User: A tryptophan sits on a strand of the binding site on my target, a DUF861 domain-containing protein.

Target: MIELSVATEDLSLPEDYPLENVLYGTPAAKVQWLRTSTQGEGQLYVGVFTCEPCGVEDELLGDESVYMLEGRMTVEVIGGESVSLGAGDMASFPKGTKTVVHVHEPIKKFFVISG

Starting nanobody: QVQLVESGGGLVQAGGSLRLSCAVSGRTSVVGLVGWFRQAPGKEREFVAGIKWIDGSTYVADSAKGRFTISRDNAKNSVYLQMDSLKPEDTALYYCAAIPPFQSRNVDNEKVYAYWGQGTQVTVSS

Structure prediction before any mutation:
């Protein structure tokens, strides 16, 4: 069991996150923001993301690191190798990576996005 | 949560001007872009203008170019739509909406907007 130990004004309730380029499935994604900052030269977004099974095209607008809490997904990197992730797996992708994300089972991931 | 509240709507004669305000509150750091949409009776909701929260880059629909100006005041967490040379066809319910971070290419697509205000009515009489 993981307990949050951050300032409560930074922790949000889960909220709908609209997905831009859905290829298939009925996406139902939510985000819970843990820490967000737009101060200075960089941006930092830390949170928990959930998504129901779907396929989504995306281009990363920041460096993204993830830790999979639940579910299974495959990140198909355009022009590169696919990465399959299940619970306990971790991955990190640089800004600008173009992907197709295939959510096979409902996912829950902890993420950090910077850039 | 992010909350958006529009104000400044009303009745104005053709050729006149009106300034709409959108007050943004809550976790404003997850606001990527603030946009204005409008919906006339019996019509689809359409994009009017948008402004990126951080750098102030603007996007203006063709129907509004030259007549409407979007601006921001980050100290007041507010976005403004200055509407000049108003025409009866500008009559609509005007909505303020916001895109979360990392959505950057489809600013005129209402489906990418996560946060919505309740709207303010603009009526332009001839």
């Amino acid at each position: 069991m993981i307990e949050l130990s951050v300032a409560t004004e930074d922790l949000s309730l889960p909220e709908d996150y609209p997905l831009e380029n859905v290829l298939y499935g009925t996406p139902a994604a939510k985000v819970q923001w843990l820490r967000t900052s737009t101060q200075g030269e960089g941006q930092l977004y830390v949170g928990v993301f959930t998504c129901e099974p779907c396929g989504v095209e995306d281009e990363l607008l920041g460096d993204e690191s993830v830790y999979m809490l639940e579910g299974r997904m495959t990140v198909e990197v355009i022009g590169g190798e696919s990465v399959s992730l299940g619970a306990g797996d971790m991955a990190s992708f640089p800004k600008g990576t173009k992907t197709v994300v295939h959510v096979h089972e409902p996912i829950k991931k902890f993420f950090v996005i910077s850039g | 949560q992010v909350q958006l509240v529009e104000s400044g709507g009303g009745l104005v004669q053709a050729g006149g001007s009106l300034r709409l305000s959108c007050a943004v509150s809550g976790r404003t750091s997850v606001v990527g872009l603030v946009g204005w949409f409008r919906q006339a009776p019996g019509k689809e909701r359409e994009f009017v203008a948008g402004i990126k929260w951080i750098d102030g880059s603007t996007y203006v629909a063709d129907s509004a170019k030259g007549r409407f100006t979007i601006s921001r005041d980050n100290a007041k967490n507010s976005v403004y739509l200055q509407m000049d040379s108003l025409k009866p066809e500008d009559t609509a319910l005007y909505y303020c909406a916001a895109i979360p971070p990392f959505q950057s290419r489809n600013v005129d697509n209402e489906k990418v907007y996560a946060y919505w205000g309740q709207g303010t009515q603009v009526t332009v009489s001839s």

Assume Arg27Glu and Pro101Asn are introduced into the nanobody. Is binding predicted to drop?

Reply: All structures and binding effects here are computed, not measured.

Yes, it's predicted to drop sharply. In CDR1, Arg27 lies against target Trp33 and hydrogen-bonds to target Thr36 and the Asp10 backbone. In CDR3, Pro101 rests on target Trp33 and Tyr45. The variant has no reliable placement, so its contacts are unknown.

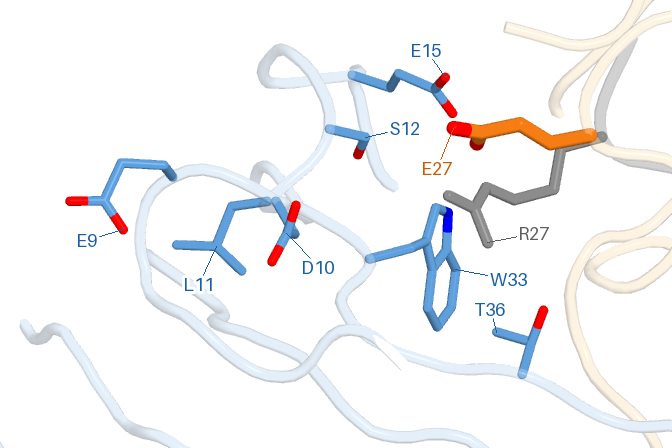
Arg27Glu, old side chain gray and new orange, with target residues including Asp10, Trp33 and Thr36 in blue. Each close-up shows one of several predicted models, with close polar atoms joined by dashes; the discussion ignores those that don't recur across predictions.

User: What does Ser29Thr do to affinity?

Reply: Nothing meaningful; predicted affinity holds steady. Both residues hydrogen-bond to target Thr36 and, through their backbone, target Tyr45. Packing merely shifts from Thr36 to target Thr38. The starting design stays.

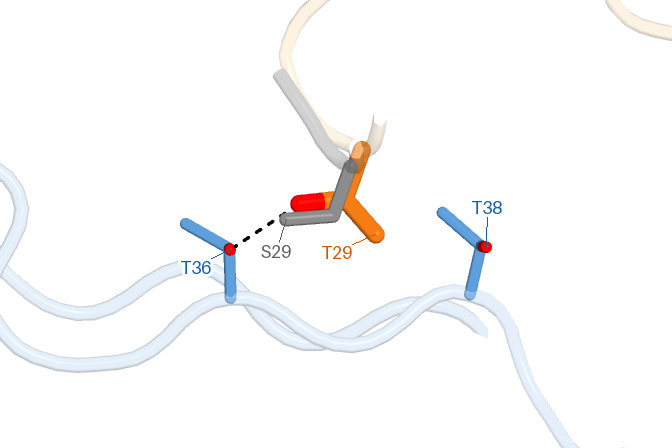
Ser29Thr beside target Thr36 and Thr38.

User: Is binding better after Pro101Asp and Tyr115His, or not?

Reply: It's predicted to be far worse. Tyr115 originally hydrogen-bonds to target Glu15, and Pro101 meets aromatic rings, where a charge may be costly. Without a dependable pose, that remains an inference.

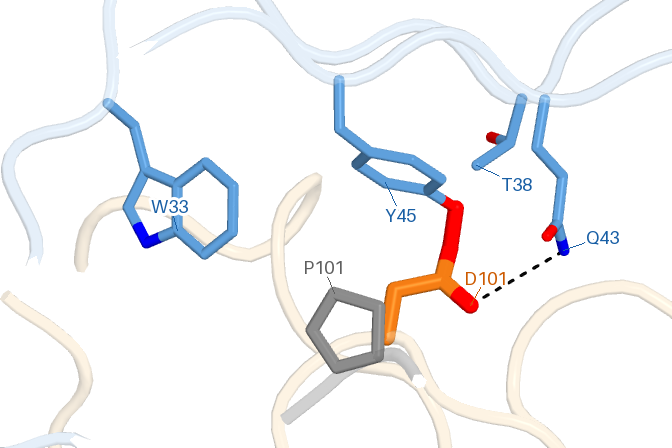
Pro101Asp near target Trp33 and Tyr45.

User: Do Ser104Pro and Tyr113Leu reduce affinity?

Reply: Yes, modelled affinity falls steeply. Ser104 only grazes target Glu20 and Leu61, as Tyr113 does target Pro18, so contacts don't explain it. The variant cannot be placed reliably; perhaps CDR3 changes shape.

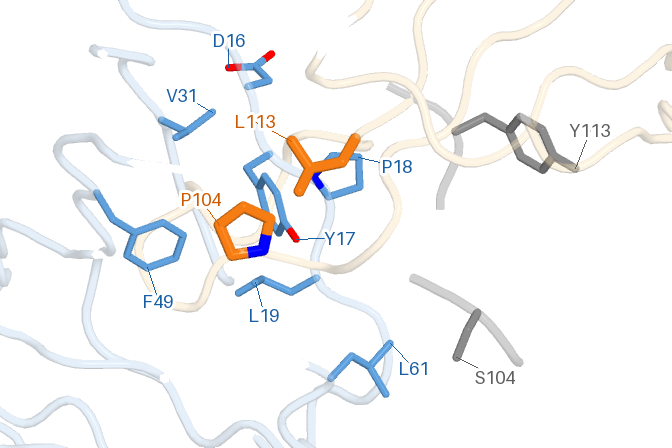
Ser104Pro and Tyr113Leu laid onto the earlier pose, near target Pro18 and Leu61.

User: Suppose Val30Thr and Pro100Gln go in. Is binding predicted to drop?

Reply: No, it's predicted to rise, making this the best design so far. Thr30 keeps valine's contacts with target Trp33 and Thr36. Gln100 retains proline's contact with target Tyr17 and adds hydrogen bonds to target Glu15 and the Asp16 backbone. The binder's Phe102 also gains contacts. The new bonds plausibly help, though neither change is isolated.

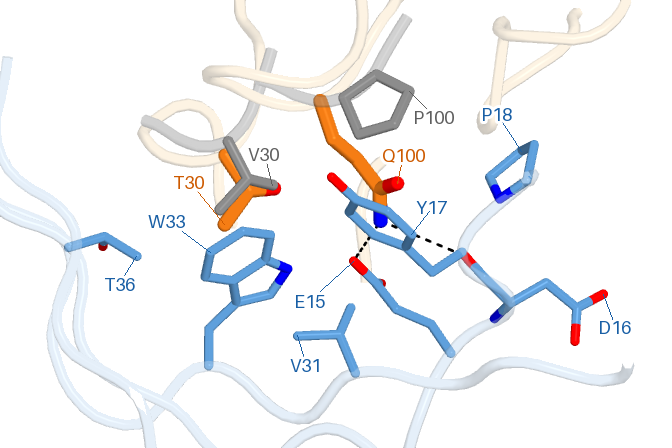
Pro100Gln and Val30Thr with target Glu15, Asp16, Tyr17, Trp33 and Thr36.

User: What do Thr30Asp and Asn109Phe do to that design's affinity?

Reply: They lower predicted affinity greatly, leaving no trustworthy pose. Aspartate would put a charge against target Trp33, while phenylalanine cannot replace Asn109's hydrogen bond to target Glu20. Either could be responsible.

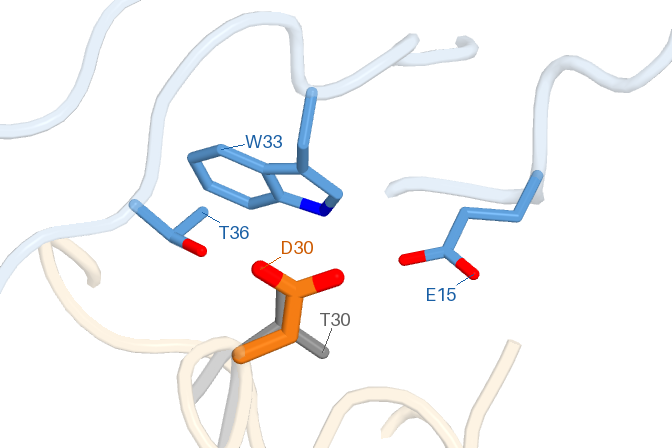
Thr30Asp laid onto the earlier pose, near target Trp33 and Thr36.

User: Is binding better after Gln100Pro and Glu110Pro?

Reply: No, it's computed to be worse. Proline at 100 still meets target Tyr17 but gives up the bonds to target Glu15 and Asp16, and new backbone bonds elsewhere apparently don't compensate. Position 110 has no stable target contact either way, though proline could affect the loop.

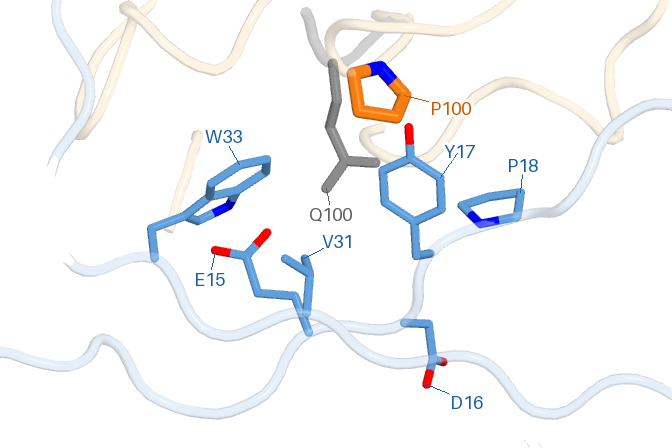
Gln100Pro beside target Glu15, Asp16 and Tyr17.

User: Do Ile54Thr and Tyr113Trp reduce affinity?

Reply: Yes, predicted affinity decreases. In CDR2, Ile54 leans on target Thr38 and Gln43, whereas the smaller threonine only brushes Gln43. Position 113 still scarcely reaches target Pro18, and binder Arg27 loses its bond to target Thr36. Reduced packing is one plausible cause.

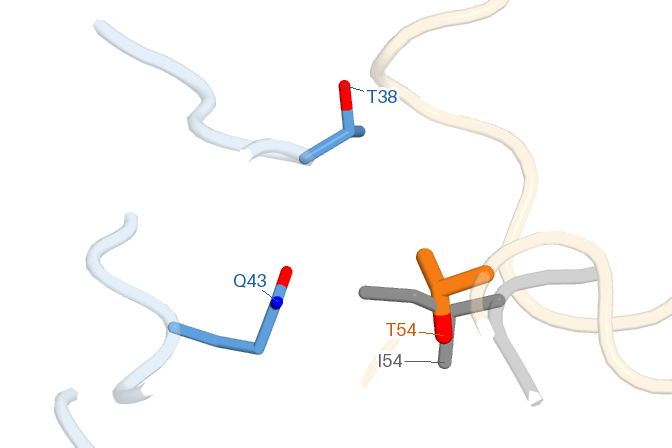
Ile54Thr beside target Thr38 and Gln43.

User: Assume Gln100Pro comes with Gln103Arg. Is binding predicted to drop?

Reply: Yes, it's predicted to drop. Arg103 keeps glutamine's contacts with target Tyr17 and Pro18 and adds a salt bridge to target Glu20. But Gln100's hydrogen bonds disappear again, which may outweigh that gain.

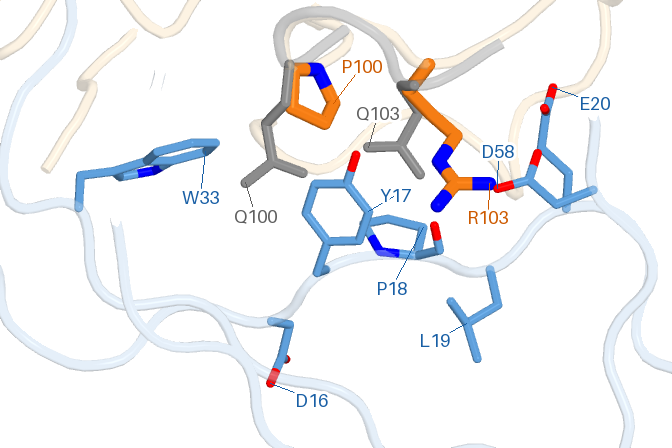
Gln103Arg and Gln100Pro with target Asp16, Tyr17, Pro18 and Glu20.

User: What do Arg105Asn and Tyr115Leu do to affinity?

Reply: They lower it, in the prediction. Position 105 trades a salt bridge with target Glu59 for contact with target Leu61. Leu115 lacks tyrosine's hydroxyl and loses hold of target Glu15. Both acids lose a partner, so the cost may be shared.

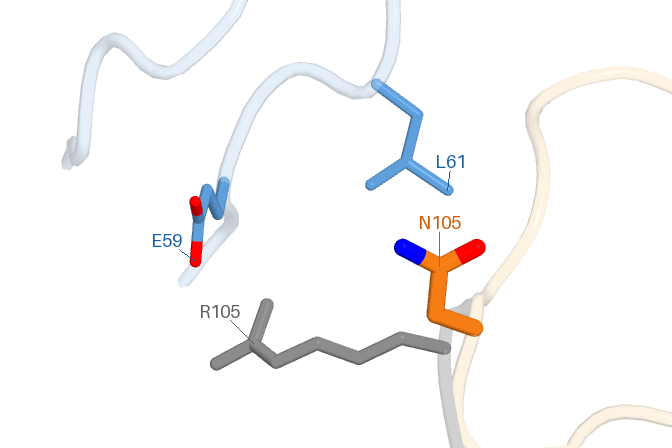
Arg105Asn near target Glu59 and Leu61.

User: Is binding better after Phe102Gly, or not?

Reply: It's predicted to be worse. Phe102 nestles among target Gln43, Tyr45, Leu61, Gly62, Ile113 and Gly115. Glycine, lacking a side chain, only skims target Tyr17 and Leu61. The binder also loses Ser29's backbone bond and Arg105's salt bridge, suggesting the ring both covers a hydrophobic patch and steadies other contacts.

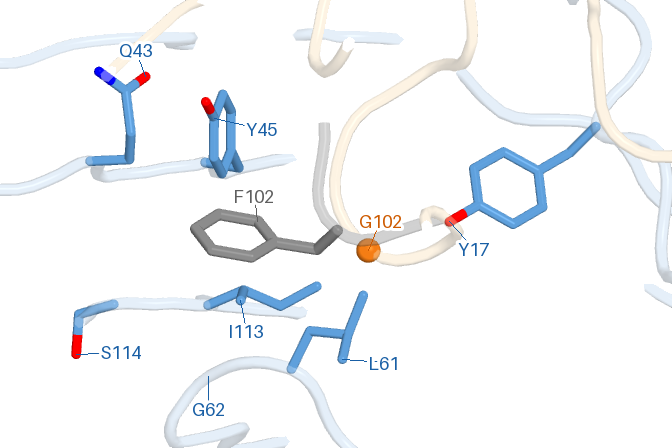
Phe102Gly among target Tyr45, Leu61 and Ile113.

User: Does Gln103Ser reduce affinity?

Reply: No, modelled affinity increases, and this becomes the best design so far. Serine stays against target Tyr17 but loses glutamine's hydrogen bond to the target's Pro18 backbone. The contacts don't account for the gain.

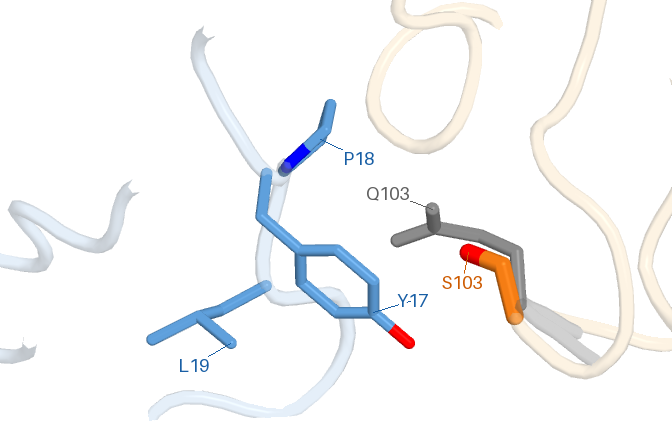
Gln103Ser beside target Tyr17 and Pro18.

User: Suppose that design takes Thr30Asp and Tyr115Arg. Is binding predicted to drop?

Reply: Yes, a large drop is predicted, with no credible bound arrangement. The changes replace Thr30, against target Trp33 and Thr36, and Tyr115, bonded to target Glu15. Both variants carrying Asp30 fare badly, hinting that its charge is unwelcome, but each includes another change.

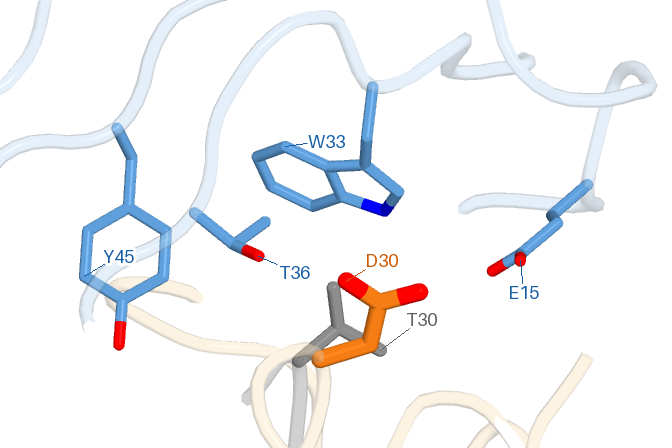
Thr30Asp near target Trp33 and Thr36.

User: What does Phe102Leu do to affinity?

Reply: Predicted affinity stays about level, and Phe102 is kept. Leucine touches target Tyr45 and Leu61 but loses the ring's other contacts, and binder Ser29 loses its backbone bond. Given glycine's result, hydrophobic cover of those two target residues seems to be what counts.

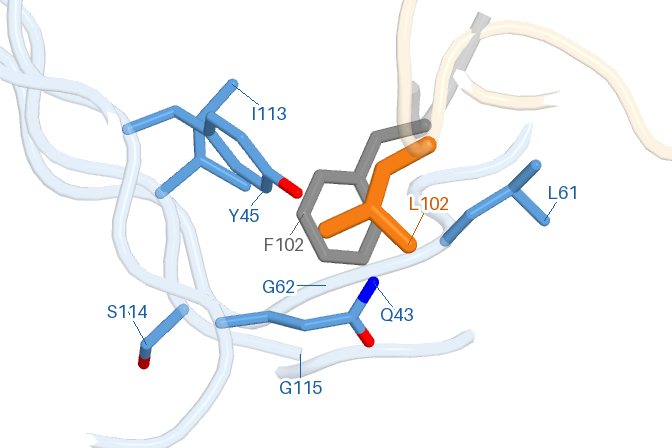
Phe102Leu among target Tyr45, Leu61 and Ile113.

User: Is binding better after Ser29Thr and Ser103Asn?

Reply: Yes, it's predicted to be better, and both changes are kept. Thr29 preserves serine's contacts and adds target Thr38. Asn103 stays on target Tyr17 and restores the bond to the target's Pro18 backbone, while binder Arg27 gains one to the target's Trp33 backbone. Ser29Thr alone is neutral in the starting design, so Asn103 or the combination may be responsible.

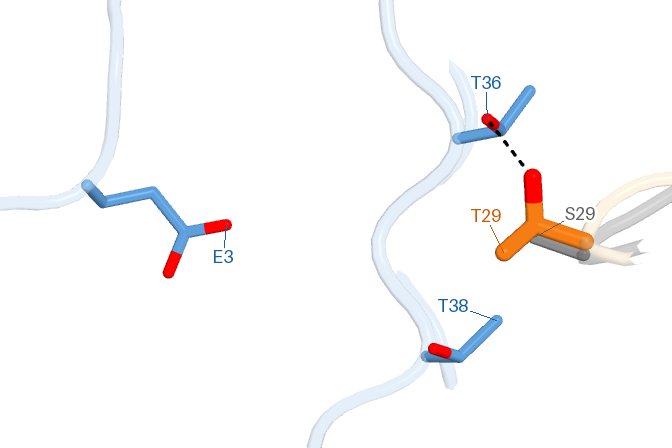
Ser29Thr with target Thr36 and Thr38.

User: Which design comes out best overall?

Reply: That one, with Ser29Thr, Val30Thr, Pro100Gln and Gln103Asn relative to the start. It is predicted to bind far better than the starting nanobody, with a confidently modelled interface.

Final nanobody: QVQLVESGGGLVQAGGSLRLSCAVSGRTTTVGLVGWFRQAPGKEREFVAGIKWIDGSTYVADSAKGRFTISRDNAKNSVYLQMDSLKPEDTALYYCAAIQPFNSRNVDNEKVYAYWGQGTQVTVSS

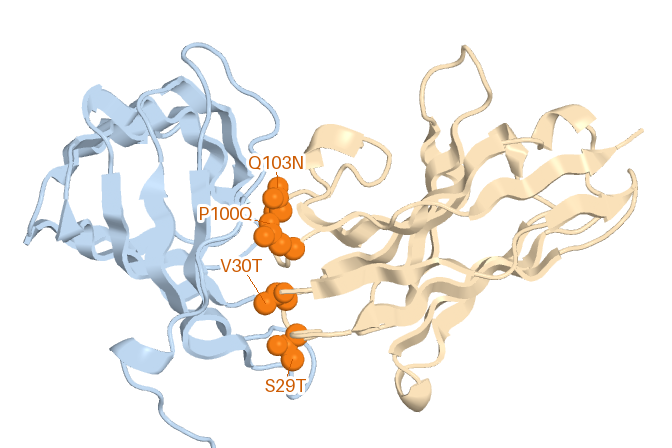
The final complex, target pale blue and binder pale orange, with side chains that differ from the start as orange spheres.

User: What does this target want from a binder?

Reply: The predictions favor a hydrophobic center with polar partners around it. Binder position 102 needs nonpolar bulk, phenylalanine or leucine, over target Tyr45 and Leu61, with Pro101 alongside. The binder's Arg27, Thr29, Thr30 and Ile54 cover the target's stretch from Trp33 to Thr38.

For the target's acids, the favored design offers hydrogen-bond donors or positive charge: Gln100 and Tyr115 for target Glu15, Ser104, Asn106 and Asn109 for target Glu20, and Arg105 for target Glu59. At binder position 103, a short polar side chain appears preferable to glutamine.

The predictions argue against glycine at 102. Less certainly, because these changes come in pairs, they also disfavor proline at 100 or 104, acids at 27, 30 or 101 near target Trp33, and replacing the binder's Tyr115.